# Tuning a nanobody against a LytTR family regulator

The target is a LytTR family transcriptional regulator from Chitinophagaceae, or possibly one domain of it.

Target sequence: MDQQEWKACAFPHPEKYKRRFLIRINEKLIPIGVEDIAYFFVDNNITFIRTTDDKRYVLEHSLTELQSLLDPAQFFRINRAHLICFNAITGITVHHSGRLRLTLVPPFREEVFVSRDKVPDFKRWIGG

The binder is a 116-residue nanobody, starting as: EVQLVESGGGQVETGGSLRLSCQASGSGPNSYNRAWFRQRPGKEREFVATINKKGTSTTYGSSVKGRFTISRDNAKSTVYLQMNSLKPEDTAVYYCYAWRYRGNSWGQGTQVTVSS

Backbone model:
């Protein structure tokens, strides 16, 4: 481990997280700041950004890649199809299936669940 | 962080109008996205409307679109919900919500009652 990696490991301040994504639509380039992202979702194997002002953009990254690029204090992978910013969660309801149902802002078109296997980590993430 | 105070709730007849206000105080209130939610009797809290921090983009729930209008006045750090053509099913506690990347706050809610 070189000195740079040693310092990152010895001080629990992770390396710099991604601050923005550059989105290409035809010949136009649109920078999207992470602070303006409410959540990421997958539809038909395509990853989308949903912004706080209710815009959608296609992104080349997988949700797994995005998890490694983003601050884990701010974003959590709740299921295979959603990676959610903490402050986009506006309601949490216990579902009889052992899952948690979330309400989001901007709202998603379908019910959004924290998968059963992620519920313990999700509870720790939102309030310990 | 910010503190939110709703006002303007009350009783109104079917077909009437009401305007809710949500004033924010504290640190940087104009940097927050703002939203209204409501909780109808026996129901879960549901999305009503949202407006971005600049005031340039709005989104509405399907049950209120065309009847309700969200707006903001950043000089007063206040967000409004103009509710027109009110129906008995609009009876609810209305909550305002402010959020940004690091920070969020809920108001305590204001009761709206629409009589038939």
């Amino acid at each position: 481990m070189d000195q740079q990696e040693w310092k990152a490991c010895a001080f629990p301040h992770p390396e710099k997280y991604k601050r923005r994504f550059l989105i290409r639509i035809n010949e136009k380039l649109i920078p999207i700041g992470v602070e303006d992202i409410a959540y990421f979702f997958v539809d038909n194997n395509i990853t989308f950004i949903r912004t706080t002002d209710d815009k959608r953009y296609v992104l080349e990254h997988s949700l797994t890649e995005l998890q490694s690029l983003l601050d884990p204090a701010q974003f959590f992978r709740i299921n295979r199809a959603h990676l959610i910013c903490f402050n986009a969660i506006t309601g949490i309801t216990v579902h009889h299936s052992g899952r948690l149902r979330l309400t989001l802002v901007p709202p998603f078109r379908e019910e959004v669940f924290v998968s059963r296997d992620k519920v313990p980590d999700f509870k720790r993430w939102i309030g310990g | 962080e910010v503190q939110l105070v709703e006002s303007g709730g009350g009783q109104v007849e079917t077909g009437g109008s009401l305007r809710l206000s949500c004033q924010a105080s504290g640190s940087g209130p104009n940097s927050y996205n703002r939203a209204w939610f409501r909780q109808r009797p026996g129901k879960e809290r549901e999305f009503v409307a949202t407006i971005n921090k600049k005031g340039t983009s709005t989104t509405y729930g399907s049950s209120v679109k065309g009847r309700f209008t969200i707006s903001r006045d950043n000089a007063k750090s206040t967000v409004y919900l103009q509710m027109n053509s009110l129906k008995p099913e609009d009876t609810a506690v209305y909550y305002c919500y402010a959020w940004r990347y690091r920070g969020n706050s809920w108001g305590q809610g204001t009761q709206v009652t629409v009589s038939s």

The site on the target combines acidic residues (E35, D36, D53, D54), nonpolar ones (V34, A38, F75, A88, V105, P107) and polar ones (T52, Q74, N87, T90). Numbering runs sequentially along each chain, without an antibody scheme, and mutations always refer to the binder. All structures and outcomes here come from computation, not from experiment.

## Mutant 1: Y101G

The Y101G mutant's predicted affinity falls sharply relative to the starting design. In CDR3, Y101 packs against target V34, E35, Q74 and F75, while its backbone hydrogen-bonds to target N87. With glycine, no reliable bound structure emerges, probably because the packing side chain is gone and the loop is floppier.

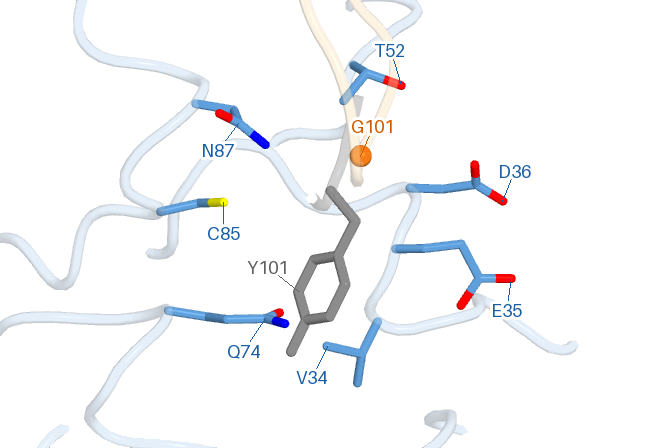
Y101G near target V34, E35, Q74 and N87, with the old side chain gray, the new one orange and target residues blue. Dashes in these pictures mark polar contacts in a single prediction; the description keeps to bonds found in a majority of the models.

## Mutant 2: T59R, Y97H, R102Y

For predicted binding, T59R, Y97H and R102Y together are very harmful. They replace a CDR2 hydrogen bond to target D54, a CDR3 tyrosine that bonds to the target's N87 backbone and packs on T90, and a CDR3 salt bridge to target D71. The complex becomes too uncertain to show which change matters.

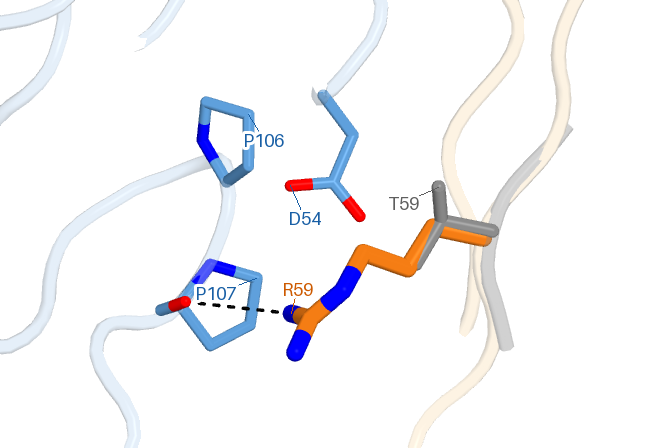
T59R beside target D54, P106 and P107.

## Mutant 3: T59K, Y101I, G103S

If we introduce T59K, Y101I and G103S, we expect much looser binding. The residues facing target D54 and the V34/F75 patch both change, as does a CDR3 glycine that grazes target N87. No dependable placement results, and the three effects cannot be separated.

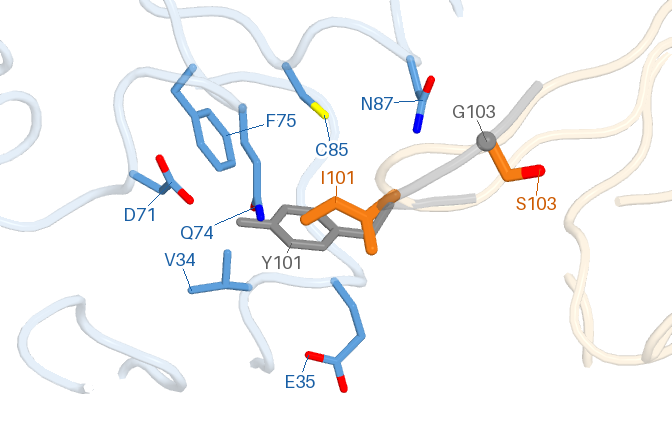
Y101I and G103S with target V34, E35, Q74, F75 and N87.

## Mutant 4: G103S

With G103S alone, the binder is predicted to rank far below the starting design. G103 hardly contacts target N87, so lost contacts do not explain why the modelled complex becomes unreliable. Glycine allows backbone angles that serine disfavors, which may matter in this version of the loop.

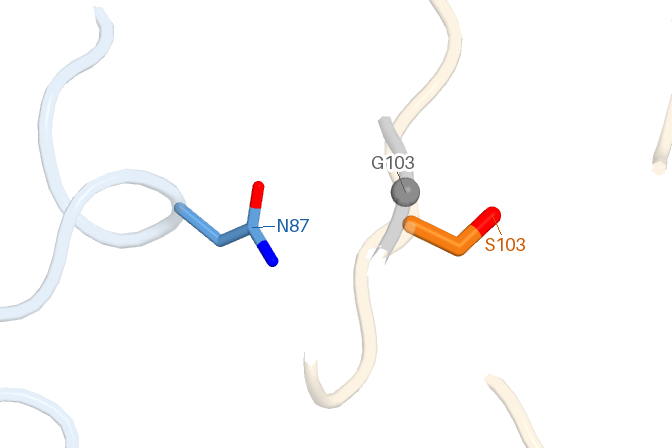
G103S next to target N87.

## Mutant 5: K53R, G103S, N104G

The predicted affinity of the K53R, G103S, N104G mutant increases. In CDR2, R53 keeps lysine's salt bridge to target D36. S103 only brushes target N87, and G104 gives up asparagine's hydrogen bond and packing there, so the contacts offer no clear reason for the gain.

G103S is now tolerated, perhaps because a neighboring glycine restores flexibility, though K53R could also contribute. All three mutations carry forward in the best design so far.

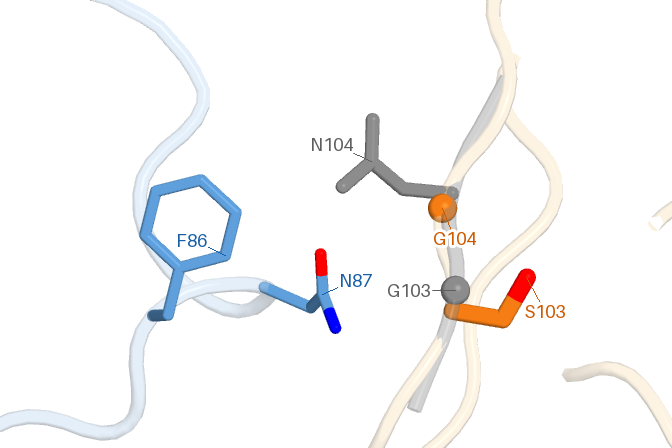
N104G and G103S beside target F86 and N87.

## Mutant 6: Y101T

Y101T is computed to be very harmful to binding. Threonine retains the backbone bond to target N87 and packs on E35 and C85, but loses V34, Q74 and F75. Binder R102 also loses its salt bridge to target D71, while framework F37 gains contact with target V105. Threonine seems too small and polar to cover the tyrosine's patch.

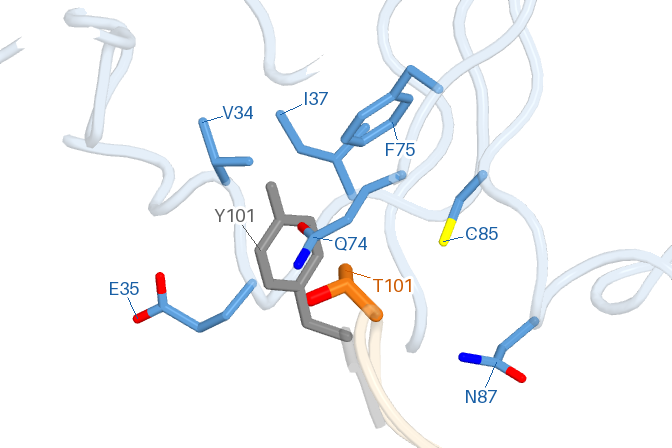
Y101T among target V34, E35, Q74, F75, C85 and N87.

## Mutant 7: S57D, R100T, S103R

Introducing S57D, R100T and S103R gives looser predicted binding. In CDR2, S57 packs on target D53 and hydrogen-bonds to its backbone. Aspartate gains a salt bridge to target K55 but puts like charges together at D53, a plausible cost. T100 keeps the backbone bond to target N87, R103 scarcely reaches that residue, and the bridge from binder R102 to target D71 disappears.

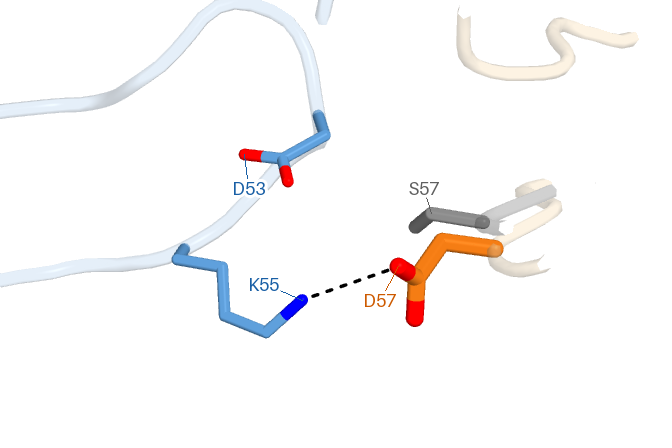
S57D with target D53 and K55.

## Mutant 8: T50L, T59D, G104S

With T50L, T59D and G104S, the binder is expected to rank far below the best design so far, and its position becomes uncertain. Leucine adds bulk where CDR2's T50 packs on target V105, aspartate may repel target D54, and serine removes the CDR3 glycine near target N87. Any of these could contribute.

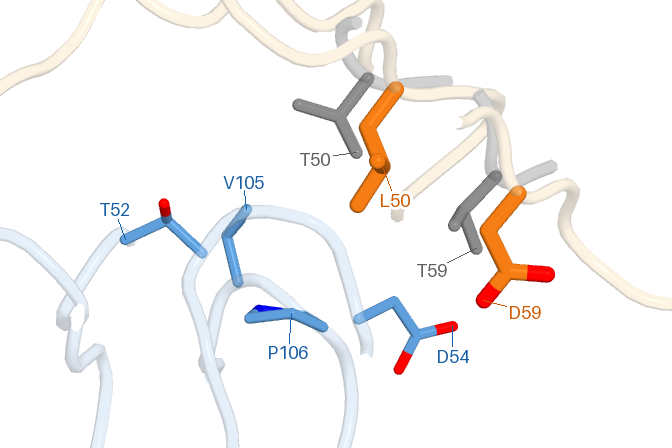
T50L and T59D near target T52, D54, V105 and P106.

## Mutant 9: T50V, W99L, G104S

The T50V, W99L, G104S mutant's predicted affinity drops steeply, with no trustworthy complex. In CDR3, W99 spans target A38, T52, N87, A88 and V105, a surface leucine is unlikely to cover. It is a natural suspect, but the changes facing target V105 and N87 prevent a firm attribution.

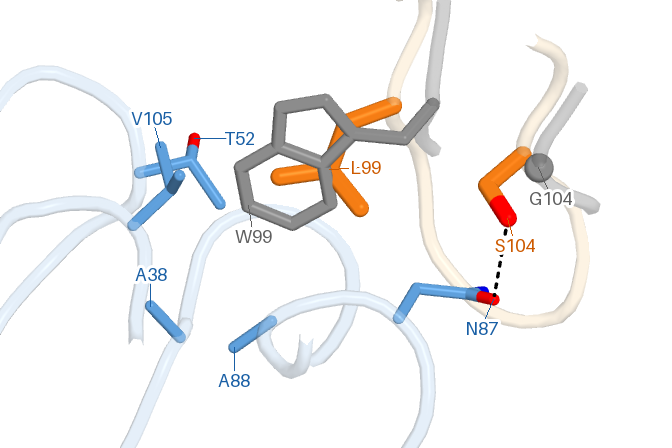
W99L and G104S with target A38, T52, N87, A88 and V105.

## Mutant 10: T50Y, Y97D, Y101D

For modelled binding, T50Y, Y97D and Y101D are very damaging, leaving no settled arrangement. A large ring replaces the threonine against target V105, and two packing tyrosines become short, charged residues. D101 would face nonpolar V34 and F75 and acidic E35 on the target, probably a poor match.

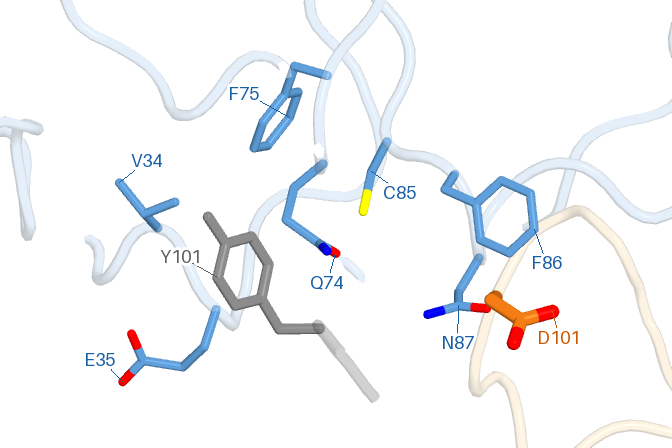
Y101D, laid onto the earlier design's pose, near target V34, E35 and F75.

## Mutant 11: G28N, R53K, S103G

If we introduce G28N, R53K and S103G, the prediction is much looser binding, without a credible complex. G28 in CDR1 has no consistent target contact. The other mutations restore starting residues, which previously bridged to target D36 and grazed N87. Contacts do not explain the loss, but G104 is evidently no guarantee of a good prediction.

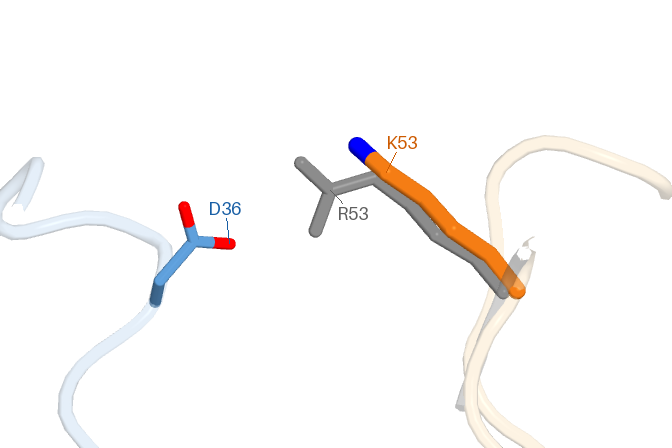
R53K, laid onto the earlier design's pose, beside target D36.

## Mutant 12: Y101I

With Y101I, the binder is predicted to rank far below the best design so far, which is still mutant 5. Isoleucine is nonpolar but shorter than tyrosine and branched near the backbone. In this background it may not reproduce the packing on target V34, E35, Q74 and F75, although the structure is too uncertain to tell.

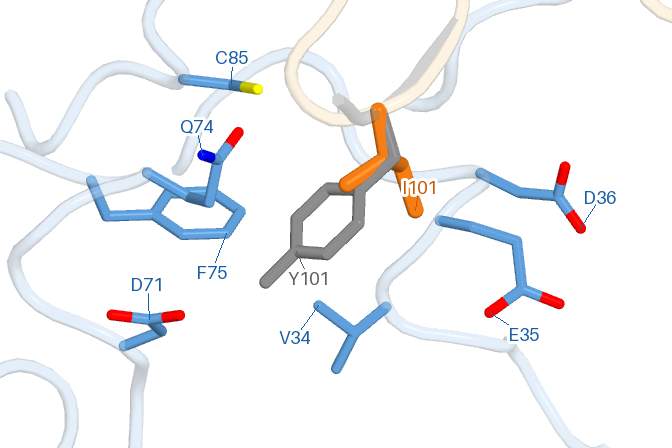
Y101I, laid onto the earlier design's pose, near target V34, E35, Q74 and F75.

## Mutant 13: T50A, S57T, R102I

The T50A, S57T, R102I mutant's computed affinity decreases greatly. Alanine offers less to target V105, threonine adds bulk beside D53, and isoleucine cannot form arginine's salt bridge to D71. With no reliable bound structure, these remain possible causes only.

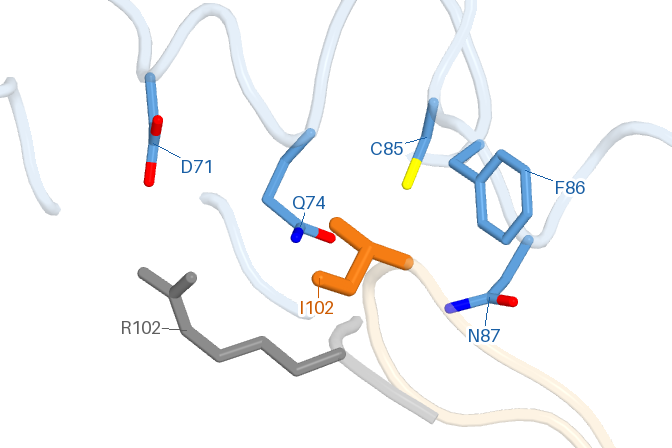
R102I, laid onto the earlier design's pose, near target D71, Q74 and N87.

## Mutant 14: S57G

For predicted binding, S57G is highly beneficial. Glycine surrenders serine's hydrogen bond and most of its contact with target D53. Elsewhere in CDR2, however, N52 now packs on target T52, and R53 bridges to target E35 as well as D36. Removing the side chain seems to let the loop settle more closely, so a hydrogen bond can be worth giving up. S57G joins the best design so far.

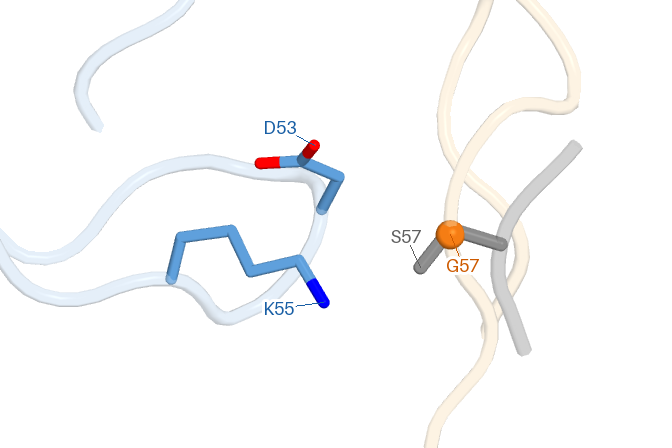
S57G beside target D53 and K55.

## Mutant 15: Y101I

If we now introduce Y101I, we expect steady binding. Isoleucine keeps the packing on target V34, E35, Q74 and F75 and the backbone bond to N87, although binder R102 loses its bridge to target D71.

Only S57G separates this design from mutant 12, suggesting that a better-seated CDR2 makes CDR3 more forgiving. With no gain, mutant 14 remains the best design so far.

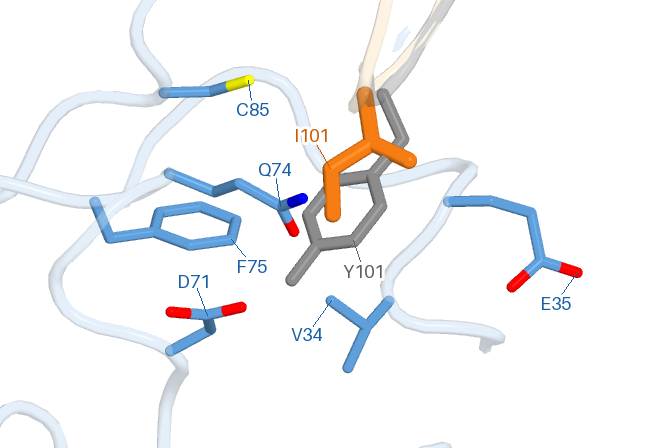
Y101I with target V34, E35, D71, Q74 and F75.

## Mutant 16: R53K, G57S, G104D

With R53K, G57S and G104D, the binder's predicted rank falls far below the best design so far, and no convincing complex forms. The mutations replace the arginine bridging target E35 and D36, undo the favorable glycine by D53, and add a charge near N87. Reversing S57G probably contributes, but it is not isolated here.

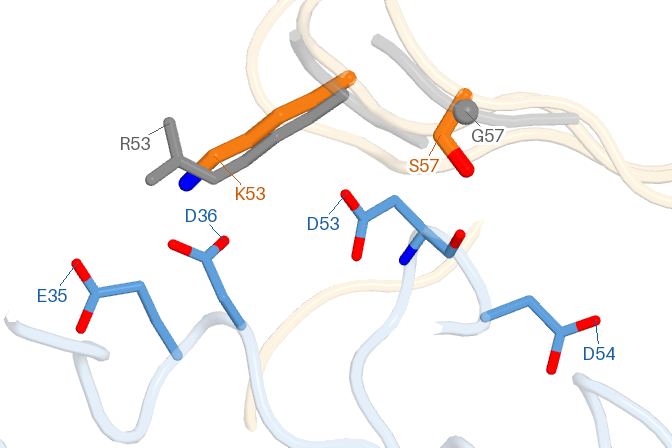
R53K and G57S, laid onto the earlier design's pose, near target E35, D36, D53 and D54.

## Mutant 17: T59K, Y101I, R102N

The T59K, Y101I, R102N mutant's predicted affinity rises. K59 turns a hydrogen bond with target D54 into a salt bridge and also packs on D54 and P107. I101 preserves tyrosine's contacts, N102 trades the bridge to target D71 for glancing contact with Q74 and N87, and CDR1's N33 gains a hydrogen bond to target T52.

Because Y101I alone is neutral here, the gain probably comes from T59K, R102N or both. Lysine suits an acidic partner, though its presence in mutant 3 shows that it is not sufficient in every background. All three mutations enter the best design so far.

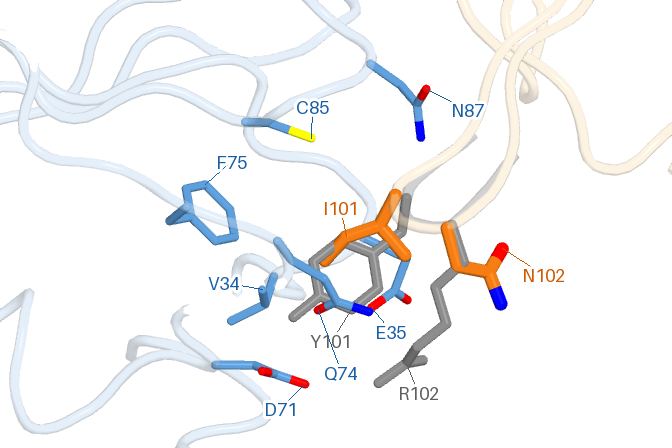
Y101I and R102N with target V34, E35, D71, Q74, F75 and N87.

## Mutant 18: R53Y, K59I, I101Q

R53Y, K59I and I101Q are predicted to be very harmful to binding, and the binder has no dependable placement. The positive charges facing target E35, D36 and D54 are removed, and a polar amide faces target V34 and F75. Each change looks unfavorable, but their shares are unknown.

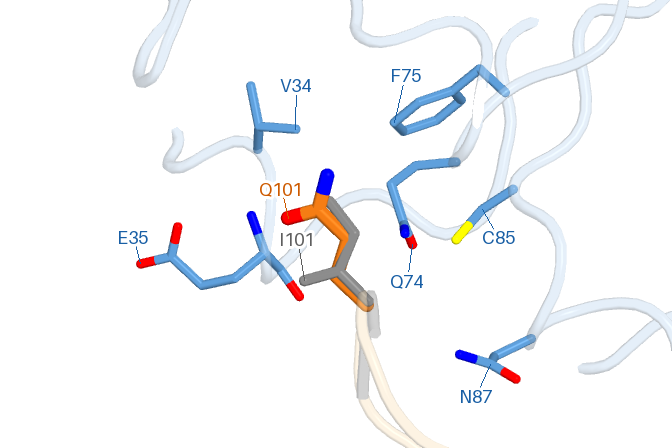
I101Q among target V34, E35, Q74, F75, C85 and N87.

## The final design

The best design overall is mutant 17, carrying K53R, S57G, T59K, Y101I, R102N, G103S and N104G. It is predicted to bind far better than the starting design, with a confidently modelled interface.

Final sequence: EVQLVESGGGQVETGGSLRLSCQASGSGPNSYNRAWFRQRPGKEREFVATINRKGTGTKYGSSVKGRFTISRDNAKSTVYLQMNSLKPEDTAVYYCYAWRINSGSWGQGTQVTVSS

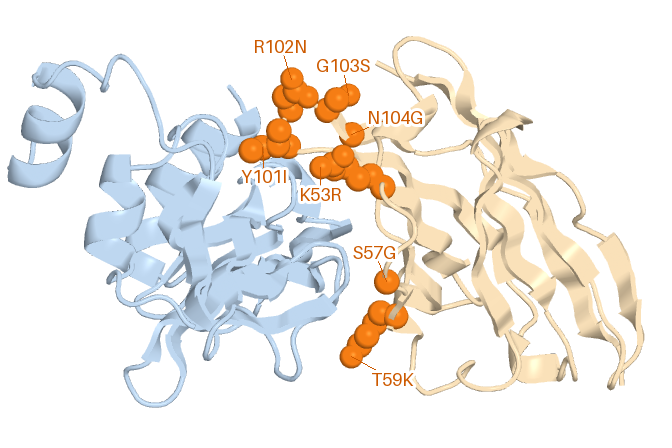
The whole final complex, with the target pale blue, the binder pale orange and side chains that differ from the start as orange spheres.

## What this target wants from a binder

The predictions favor a positively charged CDR2 against the target's acidic residues, with binder R53 facing E35 and D36, K54 facing D36, and K59 facing D54. Glycine is favored at binder position 57, the clearest single improvement.

In CDR3, they favor substantial nonpolar side chains. W99 covers the target from A38 to V105, and Y97 packs on target T90 and V105, though neither is mutated alone. Position 101 needs to cover target V34, E35, Q74 and F75, using tyrosine or, with G57 present, isoleucine. Target N87 anchors hydrogen bonds from Y97 and the backbone at binder positions 100 and 101, whereas the salt bridge to target D71 appears dispensable.

The unmutated framework supports these loops, with F37 and W106 on target T90, F47 on target V105 and P107, and E44 paired with target R101.

The predictions argue against small or polar replacements at binder position 101 and, less directly, against acids near target D53 and D54 or replacing binder T50. They also favor keeping a glycine at binder position 103 or 104. Above all, they favor judging each mutation in context, since the same side chain can be costly in one background and tolerated in another.